Engineer: The target is a DapH/DapD/GlmU-related protein from Bacillota, possibly a single domain of it.

Target sequence: MKQIYSPSEFILNVKNLLYTKIFWPKARLIRRPFYIRGKSNLNYGIGFTVGYYCRFEIYQQSSTSFGSLQIGENCKFGDRVHISSIDNILIGDNCLLASNILITDNEHGSYNGKNQSSPYEIPDNRKLFSSPVKIGKNCWIGENVVILPGTTIGDGVIVGANSVVKGKFEENTIIAGAPAKVLKIFDKEKKIWKKVSEL

Starting minibinder: MKVEDLTGEDSFILLVTLTFNGVEESEAVIPPKDISFDDFVDNFAGLLEEEFDIDDDDDFEVIFTVNDYKVTIYRDDDGDLEVEVEKQ

The predicted pose of the binder on its target:
Amino acid sequence: MKQIYSPSEFILNVKNLLYTKIFWPKARLIRRPFYIRGKSNLNYGIGFTVGYYCRFEIYQQSSTSFGSLQIGENCKFGDRVHISSIDNILIGDNCLLASNILITDNEHGSYNGKNQSSPYEIPDNRKLFSSPVKIGKNCWIGENVVILPGTTIGDGVIVGANSVVKGKFEENTIIAGAPAKVLKIFDKEKKIWKKVSEL
Amino acid sequence: MKVEDLTGEDSFILLVTLTFNGVEESEAVIPPKDISFDDFVDNFAGLLEEEFDIDDDDDFEVIFTVNDYKVTIYRDDDGDLEVEVEKQ
Repeated sequence: MKQIYSPSEFILNVKNLLYTKIFWPKARLIRRPFYIRGKSNLNYGIGFTVGYYCRFEIYQQSSTSFGSLQIGENCKFGDRVHISSIDNILIGDNCLLASNILITDNEHGSYNGKNQSSPYEIPDNRKLFSSPVKIGKNCWIGENVVILPGTTIGDGVIVGANSVVKGKFEENTIIAGAPAKVLKIFDKEKKIWKKVSEL
Repeated sequence: MKVEDLTGEDSFILLVTLTFNGVEESEAVIPPKDISFDDFVDNFAGLLEEEFDIDDDDDFEVIFTVNDYKVTIYRDDDGDLEVEVEKQ
């Protein structure tokens, strides 16, 4: 379907294309405003596309190491996507991320296992913990999703809108909820999505 | 005339003026030193044709001002985007 632009919207698109080809040569379209910290530690593939008001932050982890953000080919991001990396975040090829998504590999404090952070400590003083995040190829991540430290999402996963995702999720599943759970698994032989409740 | 003959210096200010159907906006850019302006303008004109549908009756123009030169991308009579270079 052909898009109809107001004159001002058309000019904005052309300005963003100009900016993209000057400063982001492998990208398809970088829509501004776009906040990037640690761009030298971002590896992005051909076809990289972002919406408006995205914020990608790659922080220095120590005096000798930085966080890492690796984005595969043909990945497209909606508006207001926030990625915070102090460790390592990997997104595979051909992913579609909607708007208002948070992906983070770090958090203030630890709340599992031994040596947990006390609720009586000032949050900003708590030790920063990190655990890598991996998203496979061909994933579709819905609007308002939060992906938390240590999450691994296999290839071909669909994440329902408004989900909070933590843990490991196998390929070719549909997951949703807060906390997210597997709702459907794709049956390759029958070419259908089967509900987990019917297995 | 090759666009690269316009950029005998290590860095330059690129003033871009965009016109579309009664709206005109400008932006100044200082490109990285290793950009070939000649290649950039040709590639950008092609990308405009790929990414946008510009109707025959649309008022459309992109003007780059570089030193003494004005480089214009406009729609020719056949509907194709063309590049024109002028010394001012």

Where is the site?

Analyst: Mostly on the target's helical stretch from P7 to F23, with K2, R28 and R32 in loops. All structures and binding effects here are computed predictions, not experimental findings.

Engineer: Is the binder predicted to be weaker or stronger with L18→H and F20→K?

Analyst: Weaker, with no reliable pose. In the binder's first strand, L18 touches target I11, V14 and K15, while F20 touches P7, F10 and I11. Polar replacements probably suit this greasy patch poorly, though their effects can't be separated.

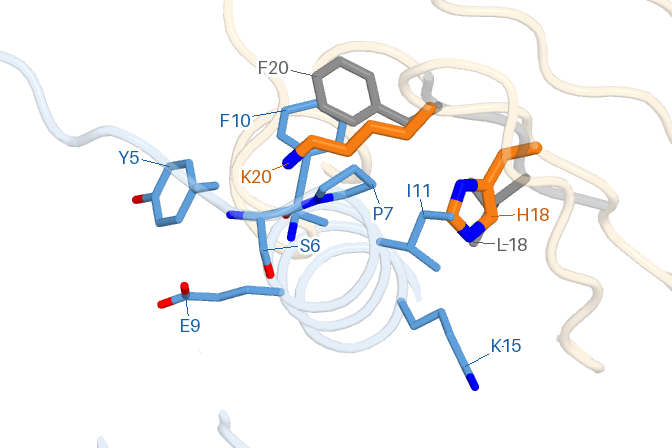
L18→H and F20→K overlaid on the earlier pose near target P7, F10, I11 and K15, with old side chains gray, new ones orange and target residues blue. Here and below, any dashes link polar atoms that lie close in one sampled model; the description keeps to bonds found in a majority of the models.

Engineer: Is E51→K likely to gain or lose affinity?

Analyst: Likely to lose it, and the pose becomes uncertain. E51, in the binder's second helix, forms a salt bridge with target R28. Lysine presumably turns that attraction into repulsion.

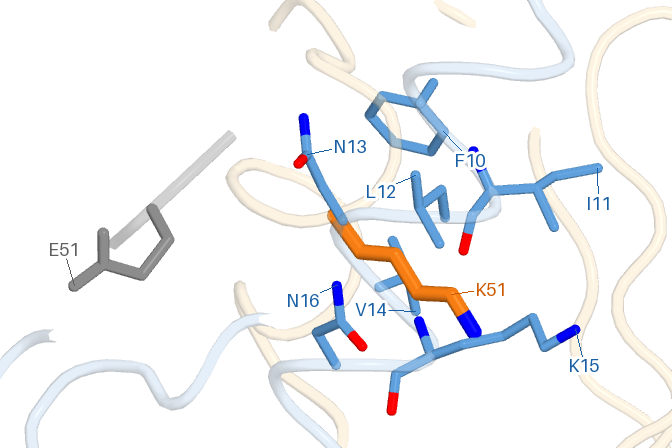
E51→K overlaid on the earlier pose, with target F10 through N16.

Engineer: Do F20→Q and P32→I improve the fit?

Analyst: No, predicted binding worsens, and no dependable pose emerges. The binder gives up its ring against target P7, F10 and I11, and a rigid loop proline against target F23. Either loss could matter.

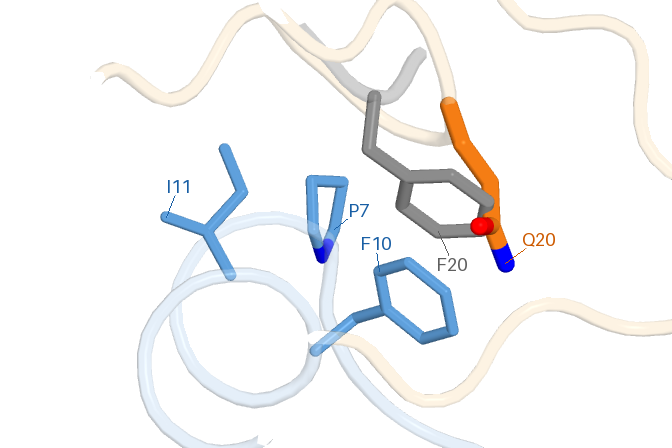
F20→Q overlaid on the earlier pose beside target P7, F10 and I11.

Engineer: Is L47→A neutral for binding?

Analyst: No, it's predicted to be highly beneficial. In the binder's second helix, leucine touches target K21, whereas alanine meets L17. Binder F44 gains contact with K21, L48 with L17, and E51 packs against R28. The smaller side chain may let the helix settle closer. This becomes the working design.

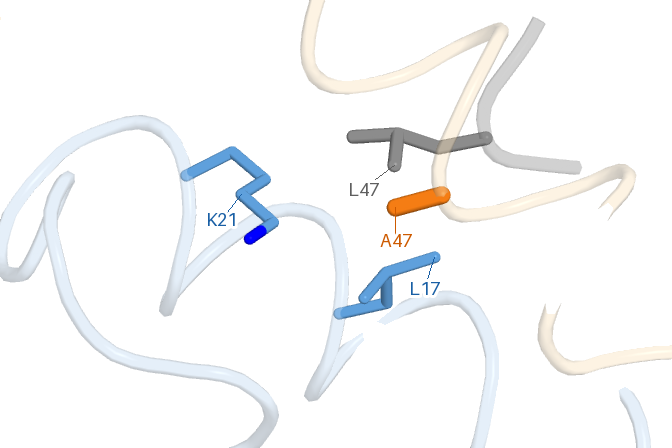
L47→A beside target L17 and K21.

Engineer: After F44→M and F64→H, does the binder attach better?

Analyst: No, it's predicted to attach far less well, and its placement is unclear. Binder F44 spans target V14, L17, L18 and K21 from the helix, while F64 reaches target L18 from the third strand. Flexible methionine or polar histidine could each disturb that packing.

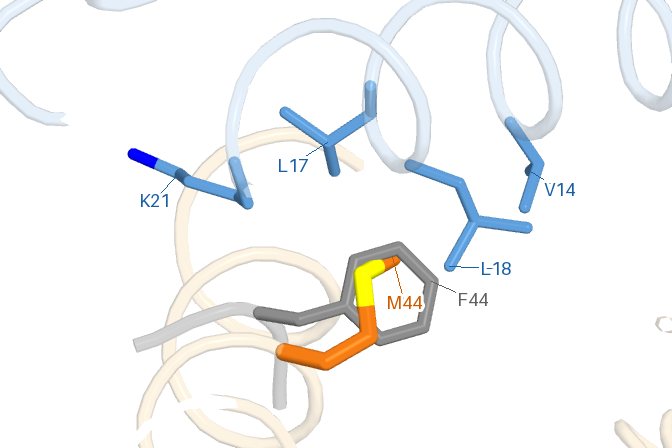
F44→M with target V14, L17, L18 and K21.

Engineer: Would you expect V23→P to loosen the hold?

Analyst: Yes, I'd expect it to loosen greatly, and there's no trustworthy pose. V23, in the binder's second strand, rests on target P7 and I11. Proline lacks a backbone amide hydrogen and may distort the strand.

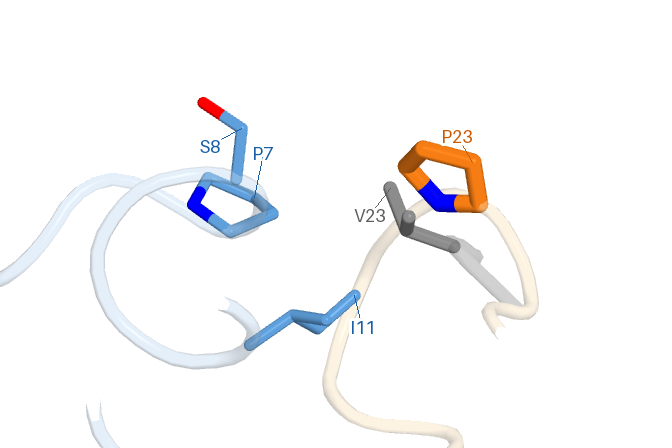
V23→P near target P7, S8 and I11.

Engineer: Weaker or stronger with N43→Q?

Analyst: Much weaker in the prediction, with no settled pose. In the working design, helical N43 lies against target K21. Glutamine is just one carbon longer, and that contact doesn't explain so large a drop.

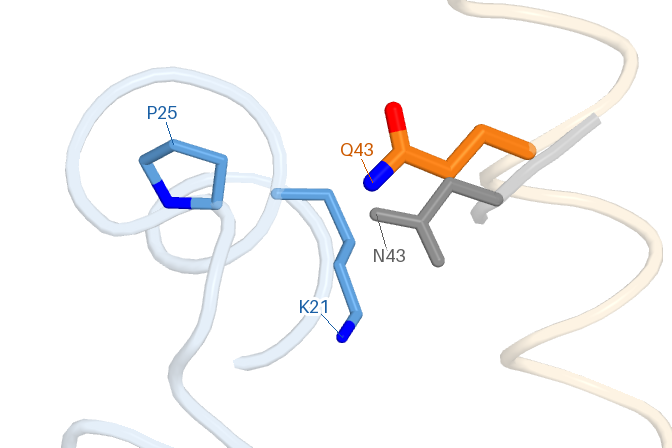
N43→Q near target K21 and P25.

Engineer: Should F20→L gain or lose affinity?

Analyst: It's likely to lose a great deal, and the pose is doubtful. Leucine is still hydrophobic, so greasiness alone seems insufficient. Target P7, F10 and I11 may need the broad face of an aromatic ring.

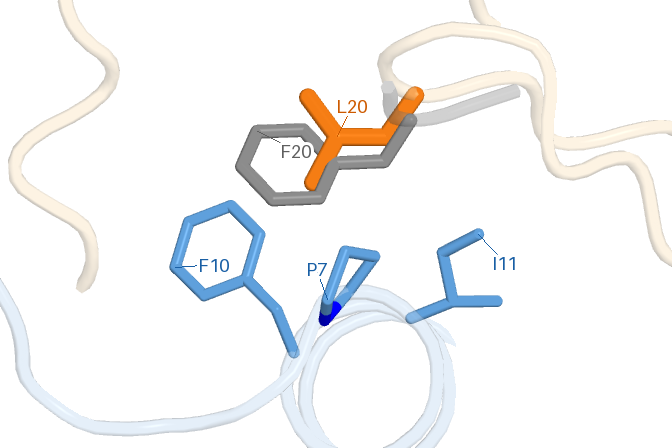
F20→L beside target P7, F10 and I11.

Engineer: Does L18→K improve complementarity?

Analyst: No, modelled binding worsens sharply, without a convincing pose. The working design's L18 contacts target V14 and K15. Lysine would bring a charge to a nonpolar contact, near another positive charge, which probably accounts for the loss.

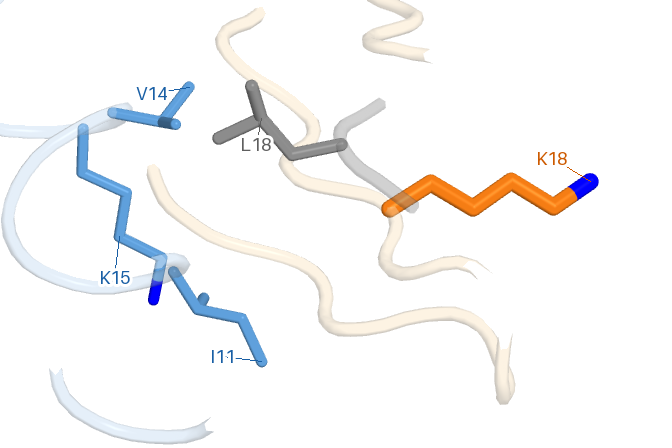
L18→K near target I11, V14 and K15.

Engineer: Are L18→I and I35→M neutral together?

Analyst: No, they're predicted to be beneficial. Binder I18 keeps target V14 and K15 and regains I11, which leucine touches in the starting design. Loop residue M35 meets target I22 as isoleucine does, and binder E25 adds packing against K15. Isoleucine's branching may suit the strand, but neither substitution earns sole credit. Both enter the working design.

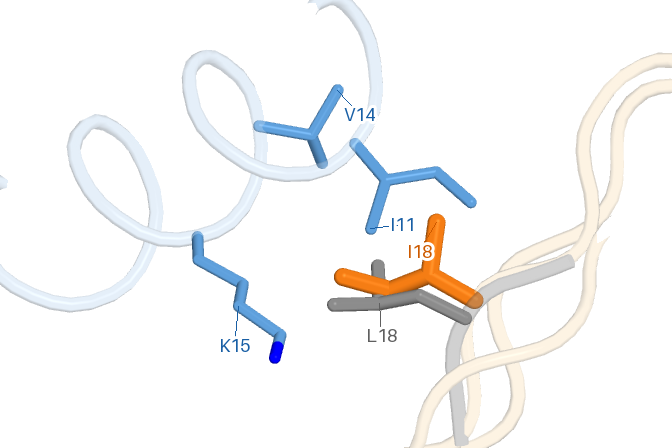
L18→I against target I11, V14 and K15.

Engineer: Does the binder attach better after E25→D?

Analyst: No, it's predicted to attach about as before. On the second strand, the shorter aspartate keeps the salt bridge to target K15 but stops packing against I11 and K15. Binder E27 gains a bridge to target R32, perhaps compensating. The working design keeps E25.

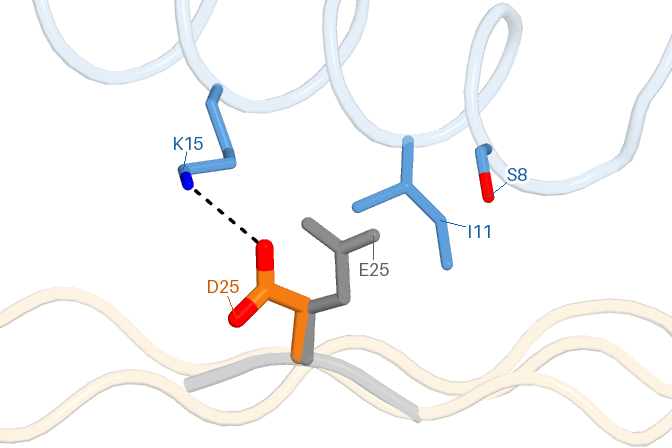
E25→D near target S8, I11 and K15.

Engineer: Would F20→Y loosen the hold?

Analyst: No, the predicted hold is essentially unchanged. Tyrosine covers the same target residues, P7, F10 and I11, supporting the idea that the ring is what matters. Its hydroxyl offers no evident advantage, so F20 stays.

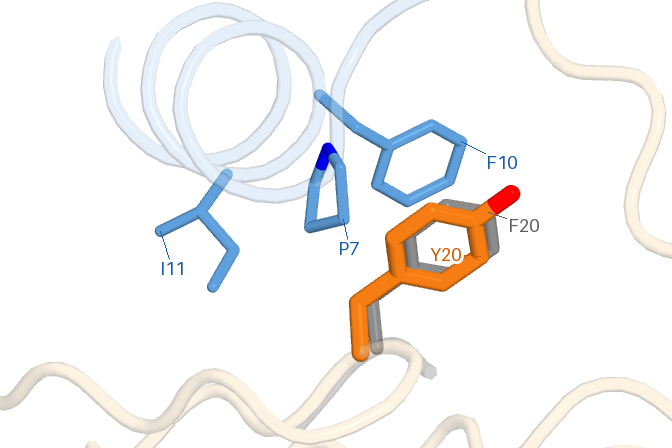
F20→Y against target P7, F10 and I11.

Engineer: Weaker or stronger with E25→L and F60→I?

Analyst: Far weaker, as modelled. Binder L25 still touches target I11 and K15 but cannot form the salt bridge. In the third strand, I60 loses phenylalanine's contact with target F10. Binder I18 also slips off K15, and F20 off I11. The missing charge, the missing ring or both could be responsible.

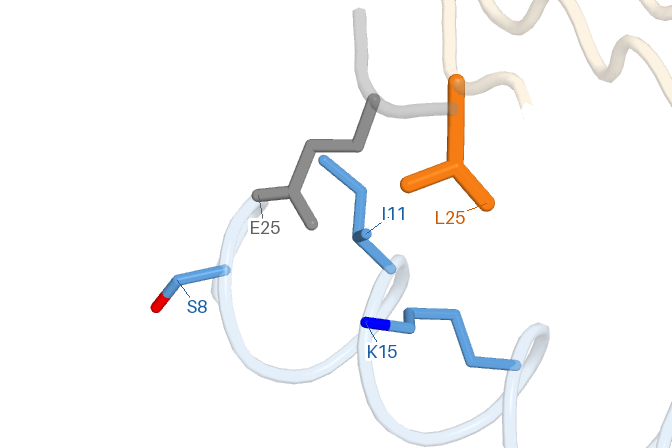
E25→L near target S8, I11 and K15.

Engineer: Are V29→F and F64→M likely to gain or lose affinity?

Analyst: Likely to gain it. On the second strand, valine touches target I22 and F23, while phenylalanine reaches L18, Y19 and I22. Binder M64 only grazes target L18, so the new ring may take over that contact. Binder P31 also meets I22, and E27 bridges to R32. The pair joins the working design, their individual contributions unknown.

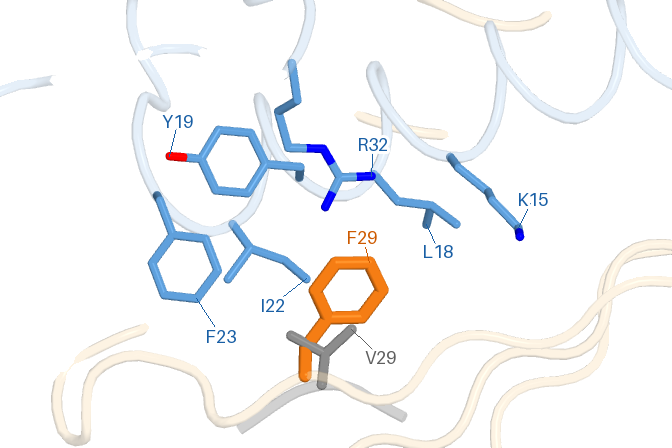
V29→F among target L18, Y19, I22 and F23.

Engineer: Do A28→T and V62→I improve the fit?

Analyst: No, predicted binding is about the same. Binder strand position 28 makes no lasting target contact either way, and I62 merely brushes target V14, which valine doesn't reach. Binder F44 picks up target K21, with no clear benefit. Neither substitution is kept.

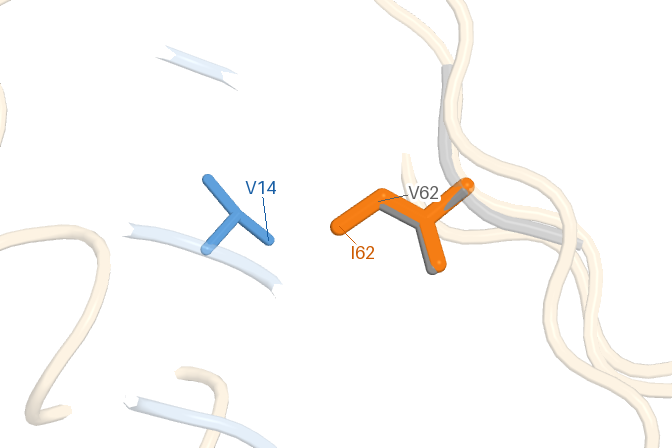
V62→I near target V14.

Engineer: Is the mutant with F44→Y and L48→E neutral?

Analyst: No, the pair is predicted to be very detrimental. On the binder's helix, Y44 keeps target L17 and L18 but loses V14, and E48 retains little of leucine's contact with L17. Binder P31 loses target I22 too. Burying a hydroxyl or a charge on this nonpolar face is probably costly, though I can't say which hurts more.

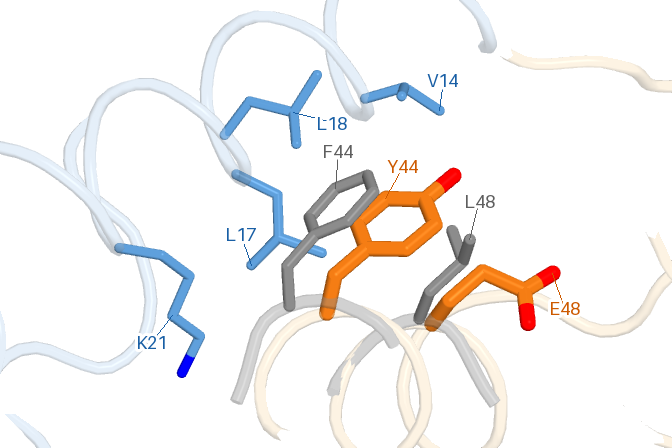
F44→Y and L48→E beside target V14, L17, L18 and K21.

Engineer: Does the binder attach better after A45→K and D68→G?

Analyst: No, about as before in the prediction. Neither binder position, 45 in the helix or 68 in a loop, consistently touches the target before or after, which may explain the tolerance. Binder D53 gains a salt bridge to target K2, but the working design stays as it is.

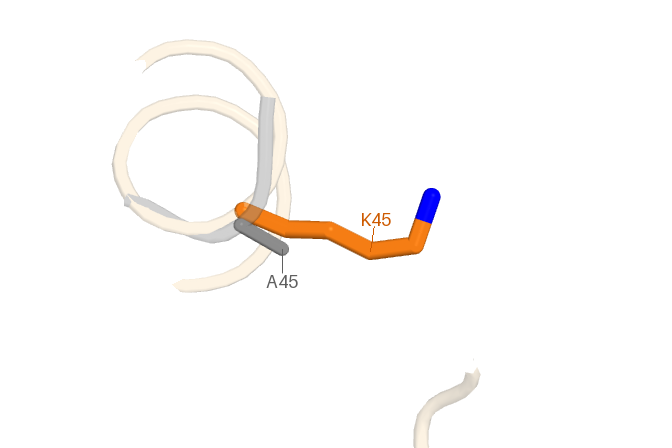
A45→K, with no target residue near enough to be drawn.

Engineer: Which design is best overall?

Analyst: The one carrying L18→I, V29→F, I35→M, L47→A and F64→M. It's predicted to bind far better than the start, with a confidently modelled interface.

Final sequence: MKVEDLTGEDSFILLVTITFNGVEESEAFIPPKDMSFDDFVDNFAGALEEEFDIDDDDDFEVIMTVNDYKVTIYRDDDGDLEVEVEKQ

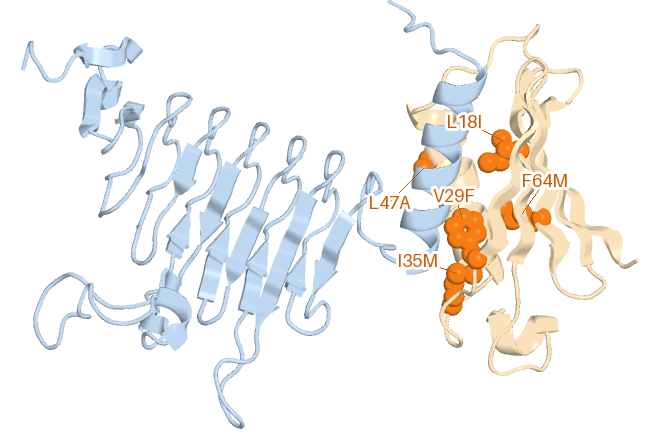
The final complex, with the target pale blue, the binder pale orange and side chains that differ from the start as orange spheres.

Engineer: So what does this target want from a binder?

Analyst: The predictions favor nonpolar cover along its helical face. That means an aromatic ring at binder position 20 against target P7, F10 and I11, a branched hydrophobe at 18 against I11, V14 and K15, and valine at 23. Small alanine at 47, against target L17, is the clearest single gain. The best design also has phenylalanines at 29, 40 and 44 around target L18, others at 52 and 60 against F10, and leucine at 48, though none of these is tested alone.

Around that core, the predictions favor acidic side chains at binder positions 51 and probably 25, facing target R28 and K15. They argue against lysine at 18 or 51, proline at 23, glutamine at 43, losing the ring at 20 and, less certainly, adding polar groups at 44 and 48.